Biochemist: Which surface of this target does the binder cover? The target is a bacterial phosphohydrolase, possibly one domain of it, and the binder is a nanobody. I number each chain sequentially from its first residue.
Target sequence: MSWIQTYTGKAFYPLREEPGIIDIRDIAHALSLQCRFNGHCSDFYSVAQHSVHVSEVVPDAFALWGLLHDAAEAYLTDLPRPVKSHMPQFRDLEDRLLGLIMAQHQLSMPMPDEVRLADEQMLMTEARDLMEVPPMDWKIPVMPFDDMKIKPLSPKKAEQLFLQRYAELTA
Starting nanobody: EVQLVESGGGLVQAGGSLGLSCSASGLTSDDNPMGWYRQAPGKQREFVARILGDVPIRYADTVKGRFTISRDNAKNTVYLQMNSLKPEDTAVYYCSSIGSLGEIYWGQGTLVTVSS

The two are predicted to dock like this:
Amino acid sequence: MSWIQTYTGKAFYPLREEPGIIDIRDIAHALSLQCRFNGHCSDFYSVAQHSVHVSEVVPDAFALWGLLHDAAEAYLTDLPRPVKSHMPQFRDLEDRLLGLIMAQHQLSMPMPDEVRLADEQMLMTEARDLMEVPPMDWKIPVMPFDDMKIKPLSPKKAEQLFLQRYAELTA
Amino acid sequence: EVQLVESGGGLVQAGGSLGLSCSASGLTSDDNPMGWYRQAPGKQREFVARILGDVPIRYADTVKGRFTISRDNAKNTVYLQMNSLKPEDTAVYYCSSIGSLGEIYWGQGTLVTVSS
């Protein structure tokens, strides 16, 4: 089987150069049902909610990039970094699909430094609030946001928030 | 069928106040996201404010401290209280919501004119 069915009922072909229709409703729904930290956080915390938070802490010029920075995971899911680093074909697919998503929104690859920095700071904030004390230093050279406490949303609420944020940035 | 109906627009002098309301019907949940946008003549539509359950309310930087969004779930109505109005606030104001399947719904808009 060379295709997957999306939430809105479309055929999507991950390995093709033109994989199919990229619909924000499919992205929001799928990301809202994918848990951060491979599910090891204390409560369900979605990639969709994470994406909204990143969009809110970057400068406005980068907000849409921040919202969409993990959007390829709606079609490919995510793998832990130690595993993904040994799968260059998967990383190439991920980058290509992200590039298509960004081009559809008149955005350019690669990821802006502002988004990358915000994503790392958000990871540290999320880990502080949702993970046990780490057994060793994560070695990420940024501090969590002091003025934010992560309160996980249900999948449905995170999906709604993602779509609302998308509307804010593309209206 | 989803309908969003704005009301309360009009002419007001700079420094004045105006309250907008938006009645929603046909939404499948009373906690669907609700928001306000505006479009000034010759400009793109821009975000003003949104409200979604217990999620922190978000305002555009240009209106923070002057505008307040609120919601009466029993009436399925969202409000926008606009204080300290400026001529730059002159626009058609649109109510919006996101439906259960991710659809974006828009009202027809209500005109707010702020005279200097």

Structural biologist: Mostly one helical face, running from the target's Lys156 to Glu168, with Leu153 and Ala171 at its ends and Arg25, Glu56 and Asp60 nearby. It mixes greasy patches with charges of both signs. The structures and binding effects we discuss are all computed; none has been measured.

In the starting model, the binder's Arg50 forms salt bridges with the target's Glu56 and Glu168. Binder Leu52 and Val55 cover Lys157 and Leu161, while Pro33 and Ile98 rest against Gln164. Binder Arg58 pairs with Glu168 but also sits near Arg165, a like charge.

Biochemist: Take two CDR3 swaps, serine 100 to arginine and leucine 101 to methionine. Would you anticipate that variant binding less well than the running best, which is the starting design for now?

Structural biologist: No, comparable binding is predicted, so the starting design stays. Met101 settles against the target's Tyr7, where Leu101 made only slight contact with Tyr7 and Arg25. Arg100, like Ser100, finds no lasting partner. The added contact at Tyr7 seems to be worth little.

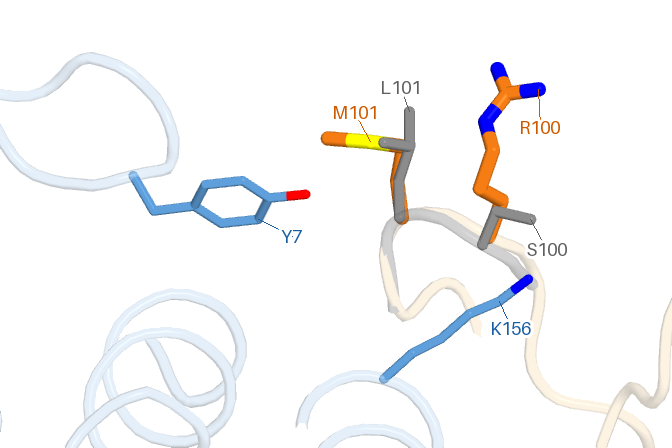
Close-up of leucine 101 to methionine and serine 100 to arginine, with the old side chains gray, the new ones orange and the target's Tyr7 and Lys156 blue. Each close-up shows one of several predicted models, with close polar atoms joined by dashes; the text follows the consensus of the predictions, so the two can differ.

Biochemist: Now aspartate 31 to tryptophan in CDR1, with arginine 50 to tyrosine, leucine 52 to proline and glycine 53 to alanine in CDR2. Would that compromise the hold on the target?

Structural biologist: Yes, severely, by prediction, and the starting design remains. The model no longer places the binder reliably, so there are no new contacts to compare. Tyr50 has no positive charge to offer the target's Glu56 and Glu168, which may contribute, but four swaps came together and none can be singled out.

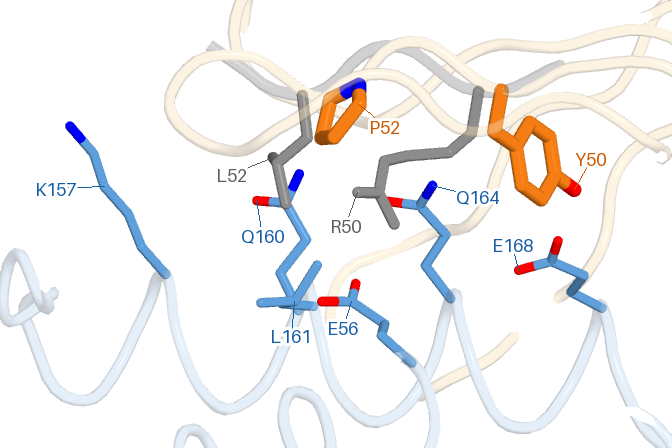
Close-up of arginine 50 to tyrosine and leucine 52 to proline, with the target's Glu56, Lys157, Gln160, Leu161, Gln164 and Glu168.

Biochemist: Next, aspartate 31 to phenylalanine and proline 33 to serine in CDR1, plus leucine 52 to phenylalanine and arginine 58 to lysine in CDR2. Better or worse than the running best?

Structural biologist: Worse, by prediction, so nothing is carried forward. Phe31 gains contact with the target's Lys156, Lys157 and Gln160, and Ser33 hydrogen-bonds to Gln164. Against that, Phe52 gives up Lys157, and Lys58 trades the salt bridge with Glu168 for contact with Glu56. The lost charge pair may outweigh the gains, though the swaps can't be separated here.

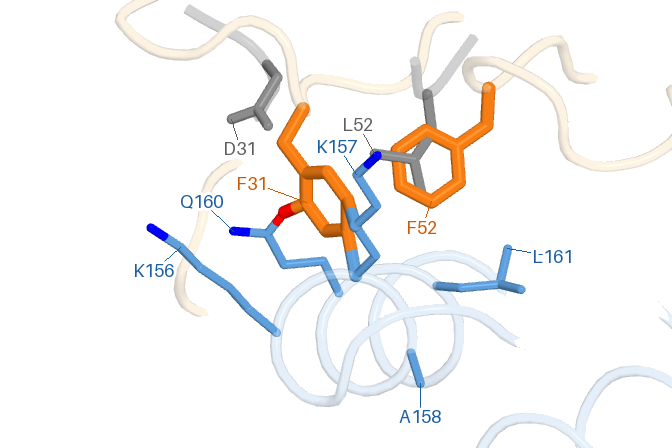
Close-up of leucine 52 to phenylalanine and aspartate 31 to phenylalanine, with the target's Lys156, Lys157, Ala158, Gln160 and Leu161.

Biochemist: Suppose the running best acquires leucine 52 to phenylalanine, glycine 53 to threonine and valine 55 to leucine in CDR2, and serine 100 to alanine in CDR3. Which way does binding move?

Structural biologist: Sharply downward, by prediction, and the starting design stands. Phe52 loses its contact with the target's Gln160, and Leu55 loses Lys157 while keeping Leu153 and Leu161. Thr53 and Ala100 have no steady contacts. Those losses look modest, so the contacts don't really explain so large a drop.

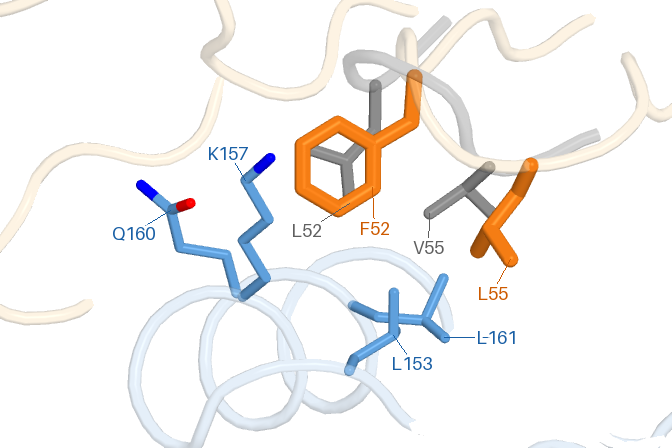
Close-up of leucine 52 to phenylalanine and valine 55 to leucine, with the target's Leu153, Lys157, Gln160 and Leu161.

Biochemist: True or false: proline 33 to glutamate, valine 55 to methionine, leucine 101 to aspartate and glycine 102 to proline, taken together, make a weaker binder?

Structural biologist: True, and much weaker, by prediction; the running best is unchanged. No dependable placement emerges. Before the swaps, Pro33 lies against the target's Gln160 and Gln164, and Val55 against Leu153, Lys157 and Leu161. Putting a charge at 33 in place of a greasy side chain may hurt, but this variant can't isolate it.

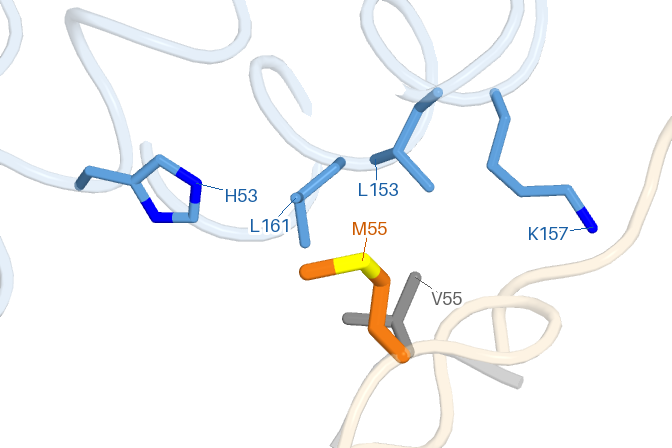
Close-up of valine 55 to methionine, the variant laid onto the earlier design's pose, with the target's His53, Leu153, Lys157 and Leu161.

Biochemist: Here is a single swap, arginine 58 to lysine in CDR2. Would you anticipate weaker binding than the running best?

Structural biologist: Yes, weaker binding is predicted, and Arg58 stays. Lys58 keeps the positive charge but loses the salt bridge with the target's Glu168, while still sitting near the like-charged Arg165. A new hydrogen bond from the backbone of binder Met34 to Gln164 apparently doesn't compensate. With only one swap, the effect belongs to position 58.

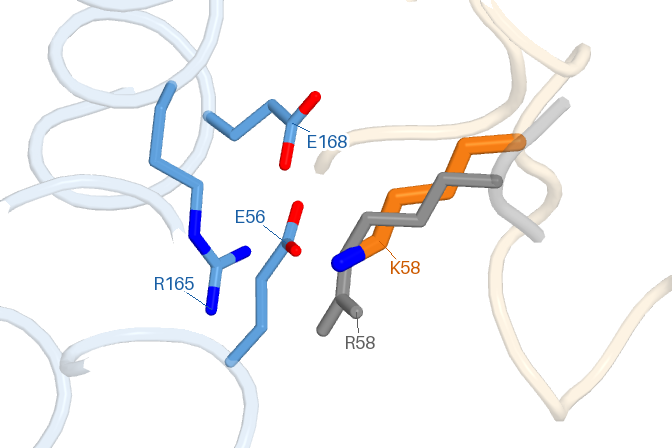
Close-up of arginine 58 to lysine, with the target's Glu56, Arg165 and Glu168.

Biochemist: Would arginine 50 to asparagine in CDR2, with serine 100 to arginine in CDR3, compromise the binder's hold?

Structural biologist: Yes, badly, by prediction; both swaps are dropped. The pose becomes unreliable. Asn50 is neutral, so it can't replace Arg50's salt bridges with the target's Glu56 and Glu168, which is a likely reason. Arg100 was neutral in effect when paired with Met101, though that doesn't clear it here.

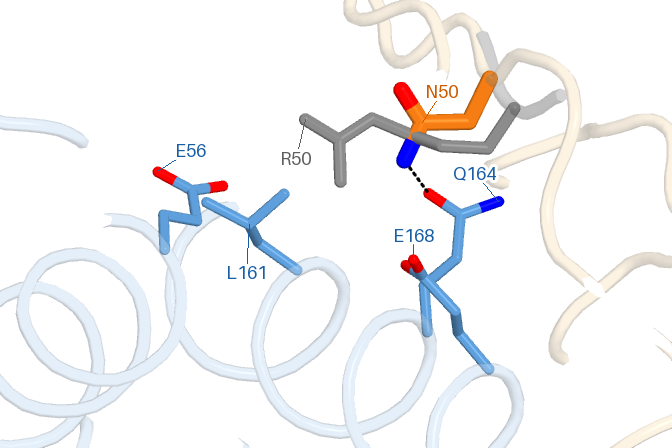
Close-up of arginine 50 to asparagine, with the target's Glu56, Leu161, Gln164 and Glu168.

Biochemist: Back to CDR3, with leucine 101 to glycine and isoleucine 104 to leucine. Better or worse than the running best?

Structural biologist: Better, by prediction, so Gly101 and Leu104 are carried forward. Leu104 now sits firmly against the target's Ala167, which Ile104 only grazed. Gly101 gives up a slight contact with Tyr7 and keeps a faint one with Arg25. The greasy contact at Ala167 may help, but the two swaps weren't tested apart.

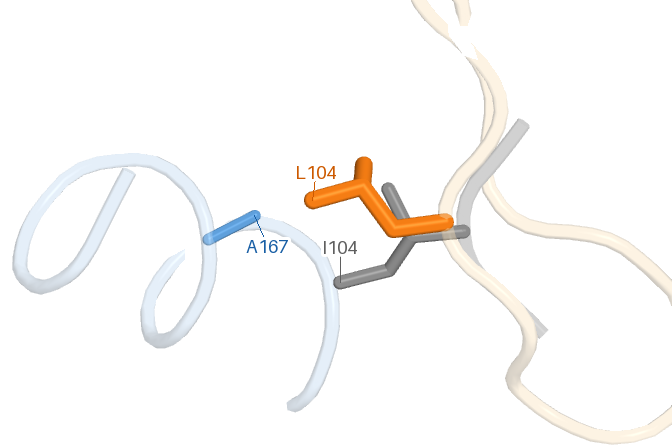
Close-up of isoleucine 104 to leucine, with the target's Ala167.

Biochemist: If this new running best acquires valine 55 to alanine in CDR2 and isoleucine 98 to tyrosine in CDR3, which direction does binding move?

Structural biologist: Steeply downward, by prediction, and neither is kept. The binder can't be placed with confidence. Val55 had covered the target's Leu153, Lys157 and Leu161, and Ile98 had covered Leu163 and Gln164. Ala55 is smaller and Tyr98 bulkier and more polar, so either could spoil the fit.

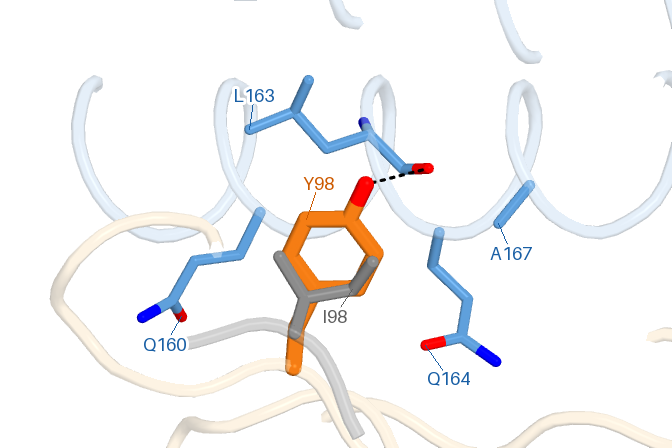
Close-up of isoleucine 98 to tyrosine, with the target's Gln160, Leu163, Gln164 and Ala167.

Biochemist: True or false: arginine 50 to lysine together with leucine 52 to glutamate, both in CDR2, weakens the binder?

Structural biologist: True, by a wide margin in the prediction; Arg50 and Leu52 remain. Again there is no trustworthy pose. Lys50 keeps the positive charge, so loss of charge there can't be the explanation. Glu52 puts a charge where Leu52 had lain against the target's Leu161, a plausible but unproven culprit.

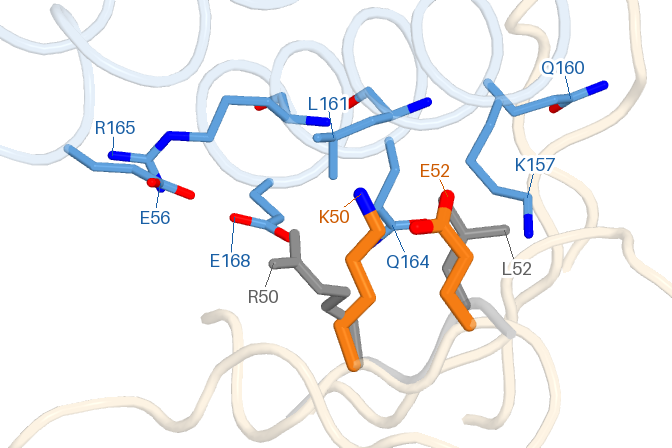
Close-up of arginine 50 to lysine and leucine 52 to glutamate, the variant laid onto the earlier design's pose, with the target's Glu56, Lys157, Gln160, Leu161, Gln164, Arg165 and Glu168.

Biochemist: Another single swap, aspartate 31 to glutamate in CDR1. Would you anticipate weaker binding?

Structural biologist: No, better binding is predicted, and Glu31 joins the running best. Asp31 had a salt bridge with the target's Lys157. That pairing gives way to hydrogen bonds to Gln160 from the backbones of both Glu31 and Ile98. Those two bonds may account for the gain, while the acid itself is retained.

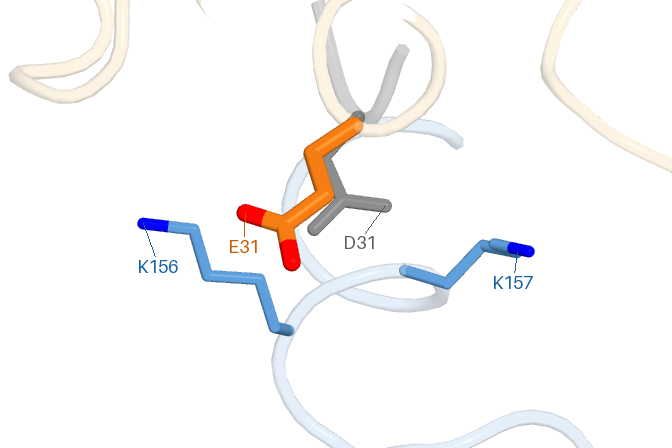
Close-up of aspartate 31 to glutamate, with the target's Lys156 and Lys157.

Biochemist: Would arginine 58 to lysine, now joined by serine 100 to aspartate in CDR3, compromise the hold?

Structural biologist: Unlikely; the hold is predicted to stay about the same, so the running best keeps Arg58 and Ser100. Lys58 again loses the salt bridge with the target's Glu168. Asp100's backbone gains a hydrogen bond to Lys156, which Ser100 only brushed. One change may offset the other.

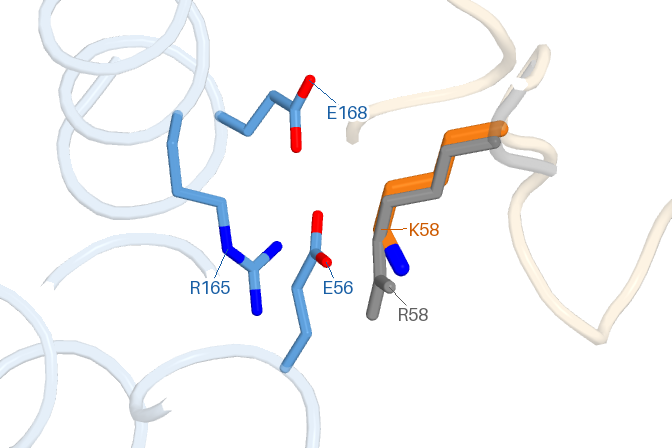
Close-up of arginine 58 to lysine, with the target's Glu56, Arg165 and Glu168.

Biochemist: Consider leucine 52 to lysine in CDR2 with glycine 101 to serine in CDR3. Better or worse than the running best?

Structural biologist: Far worse, by prediction, and both are left out. No reliable pose survives. Leu52 had lain against the target's Lys157, Gln160 and Leu161; Lys52 would bring a second positive charge towards Lys157, probably unfavorably. Ser101's share is unknown.

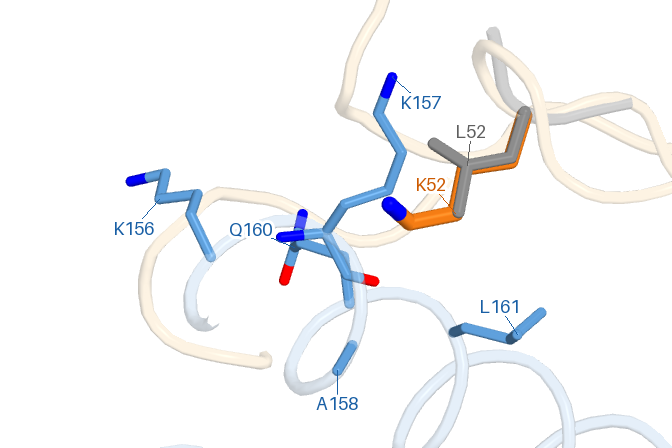
Close-up of leucine 52 to lysine, the variant laid onto the earlier design's pose, with the target's Lys156, Lys157, Ala158, Gln160 and Leu161.

Biochemist: Say the running best acquires asparagine 32 to lysine in CDR1 and aspartate 54 to threonine in CDR2. Where does binding go?

Structural biologist: Far downward, by prediction, so Asn32 and Asp54 stay. The placement is lost. Asn32 made only light contact with the target's Gln160, but Asp54 formed a salt bridge with Lys157. Together the swaps add a positive charge and remove a negative one near the target's lysines, which may explain the drop.

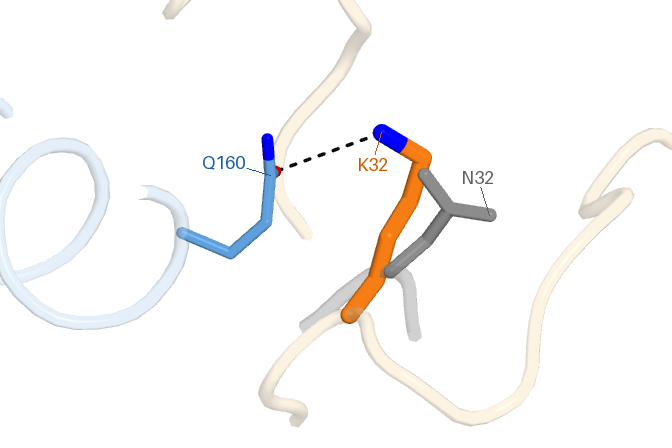
Close-up of asparagine 32 to lysine, with the target's Gln160.

Biochemist: True or false: arginine 58 to aspartate, on its own, makes the binder weaker?

Structural biologist: True, and much weaker, by prediction; Arg58 is retained. The pose is no longer dependable. An acid at 58 would probably repel the target's Glu168, the residue Arg58 pairs with. Its possible attraction to Arg165 evidently doesn't rescue the model.

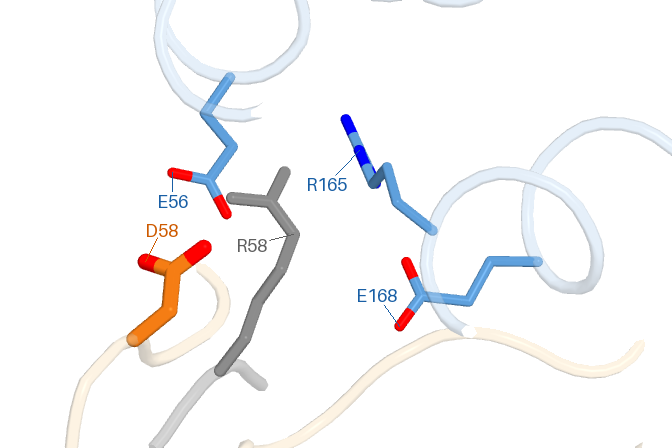
Close-up of arginine 58 to aspartate, with the target's Glu56, Arg165 and Glu168.

Biochemist: Returning to CDR1, glutamate 31 to tyrosine alone. Would you anticipate weaker binding than the running best?

Structural biologist: Yes, far weaker binding is predicted, and Glu31 stays. Tyr31 lies against the target's Lys157, but the backbone hydrogen bonds to Gln160 from positions 31 and 98 both disappear. The swap also removes a negative charge near the target's lysines. Aromatic contact seems a poor substitute.

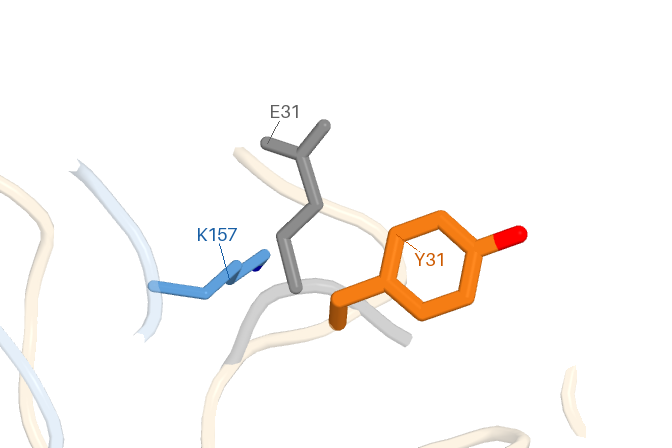
Close-up of glutamate 31 to tyrosine, the old binder laid onto the new pose, with the target's Lys157.

Biochemist: Now four swaps: serine 29 to valine in CDR1, leucine 52 to phenylalanine and arginine 58 to lysine in CDR2, and serine 100 to aspartate in CDR3. Would they compromise the hold?

Structural biologist: Unlikely; the hold is predicted to tighten, and all four are carried forward. Asp100 forms a salt bridge with the target's Lys156, a natural match of opposite charges. Phe52 keeps all of Leu52's contacts, and Lys58 lies along Arg165 without regaining Glu168. Val29 touches nothing steadily.

Elsewhere, binder Tyr37 reaches Ala171 and Gly99's backbone bonds to Gln160. Glu31's backbone bond, Asp54's salt bridge and Val55's contact with Lys157 are lost. The gain belongs to the set, not to any one swap.

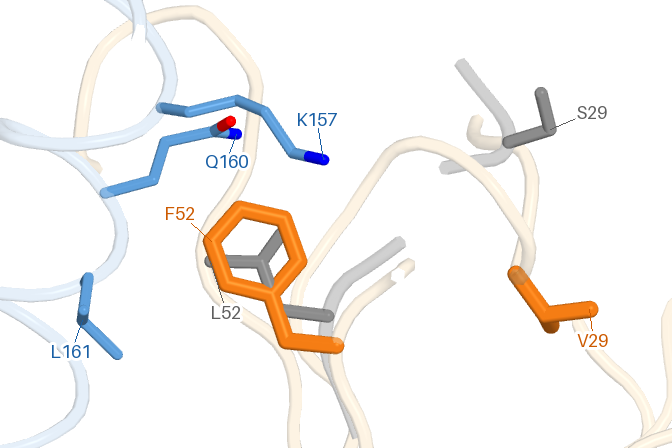
Close-up of leucine 52 to phenylalanine and serine 29 to valine, with the target's Lys157, Gln160 and Leu161.

Biochemist: So which design finishes as the overall best?

Structural biologist: That four-swap variant, which also carries Glu31, Gly101 and Leu104. It is predicted to bind far better than the starting design, with a confidently modelled interface.
Final design: EVQLVESGGGLVQAGGSLGLSCSASGLTVDENPMGWYRQAPGKQREFVARIFGDVPIKYADTVKGRFTISRDNAKNTVYLQMNSLKPEDTAVYYCSSIGDGGELYWGQGTLVTVSS

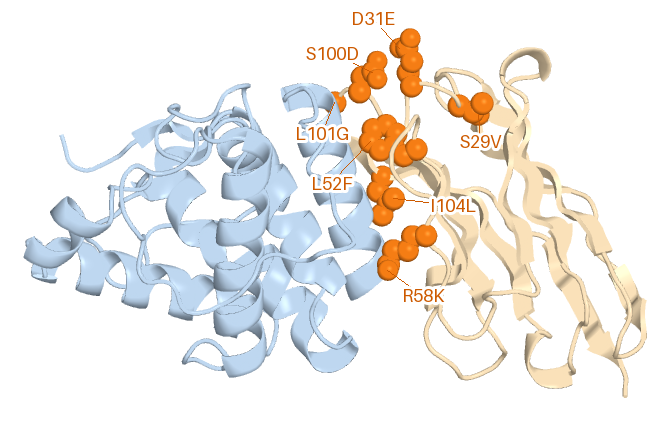
The whole final complex, with the target pale blue, the binder pale orange and the side chains that differ from the start shown as orange spheres.

Biochemist: What, then, does this target want from a binder?

Structural biologist: The predictions favor arginine at 50, facing the target's Glu56 and Glu168. Tyrosine, asparagine and lysine there all came with large losses, though always beside other swaps. At 52 they favor a greasy side chain. Leucine works, and phenylalanine works in the final set but not in two earlier ones; variants with lysine, glutamate or proline fared far worse.

Val55, Pro33 and Ile98 are best left alone, since every variant that changed them lost ground, again in company. Leu104 against Ala167 looks useful, though it arrived with Gly101.

Charge needs placing with care. Position 31 favors an acid, glutamate over aspartate, and tyrosine alone there is costly. Position 58 wants a positive charge: aspartate alone is very damaging, and lysine alone is worse than arginine but acceptable alongside Asp100. An acid at 100 suits Lys156, though its own contribution was never isolated. Above all, the predictions advise against placing acids opposite Glu168, or extra positive charge beside Lys156 and Lys157.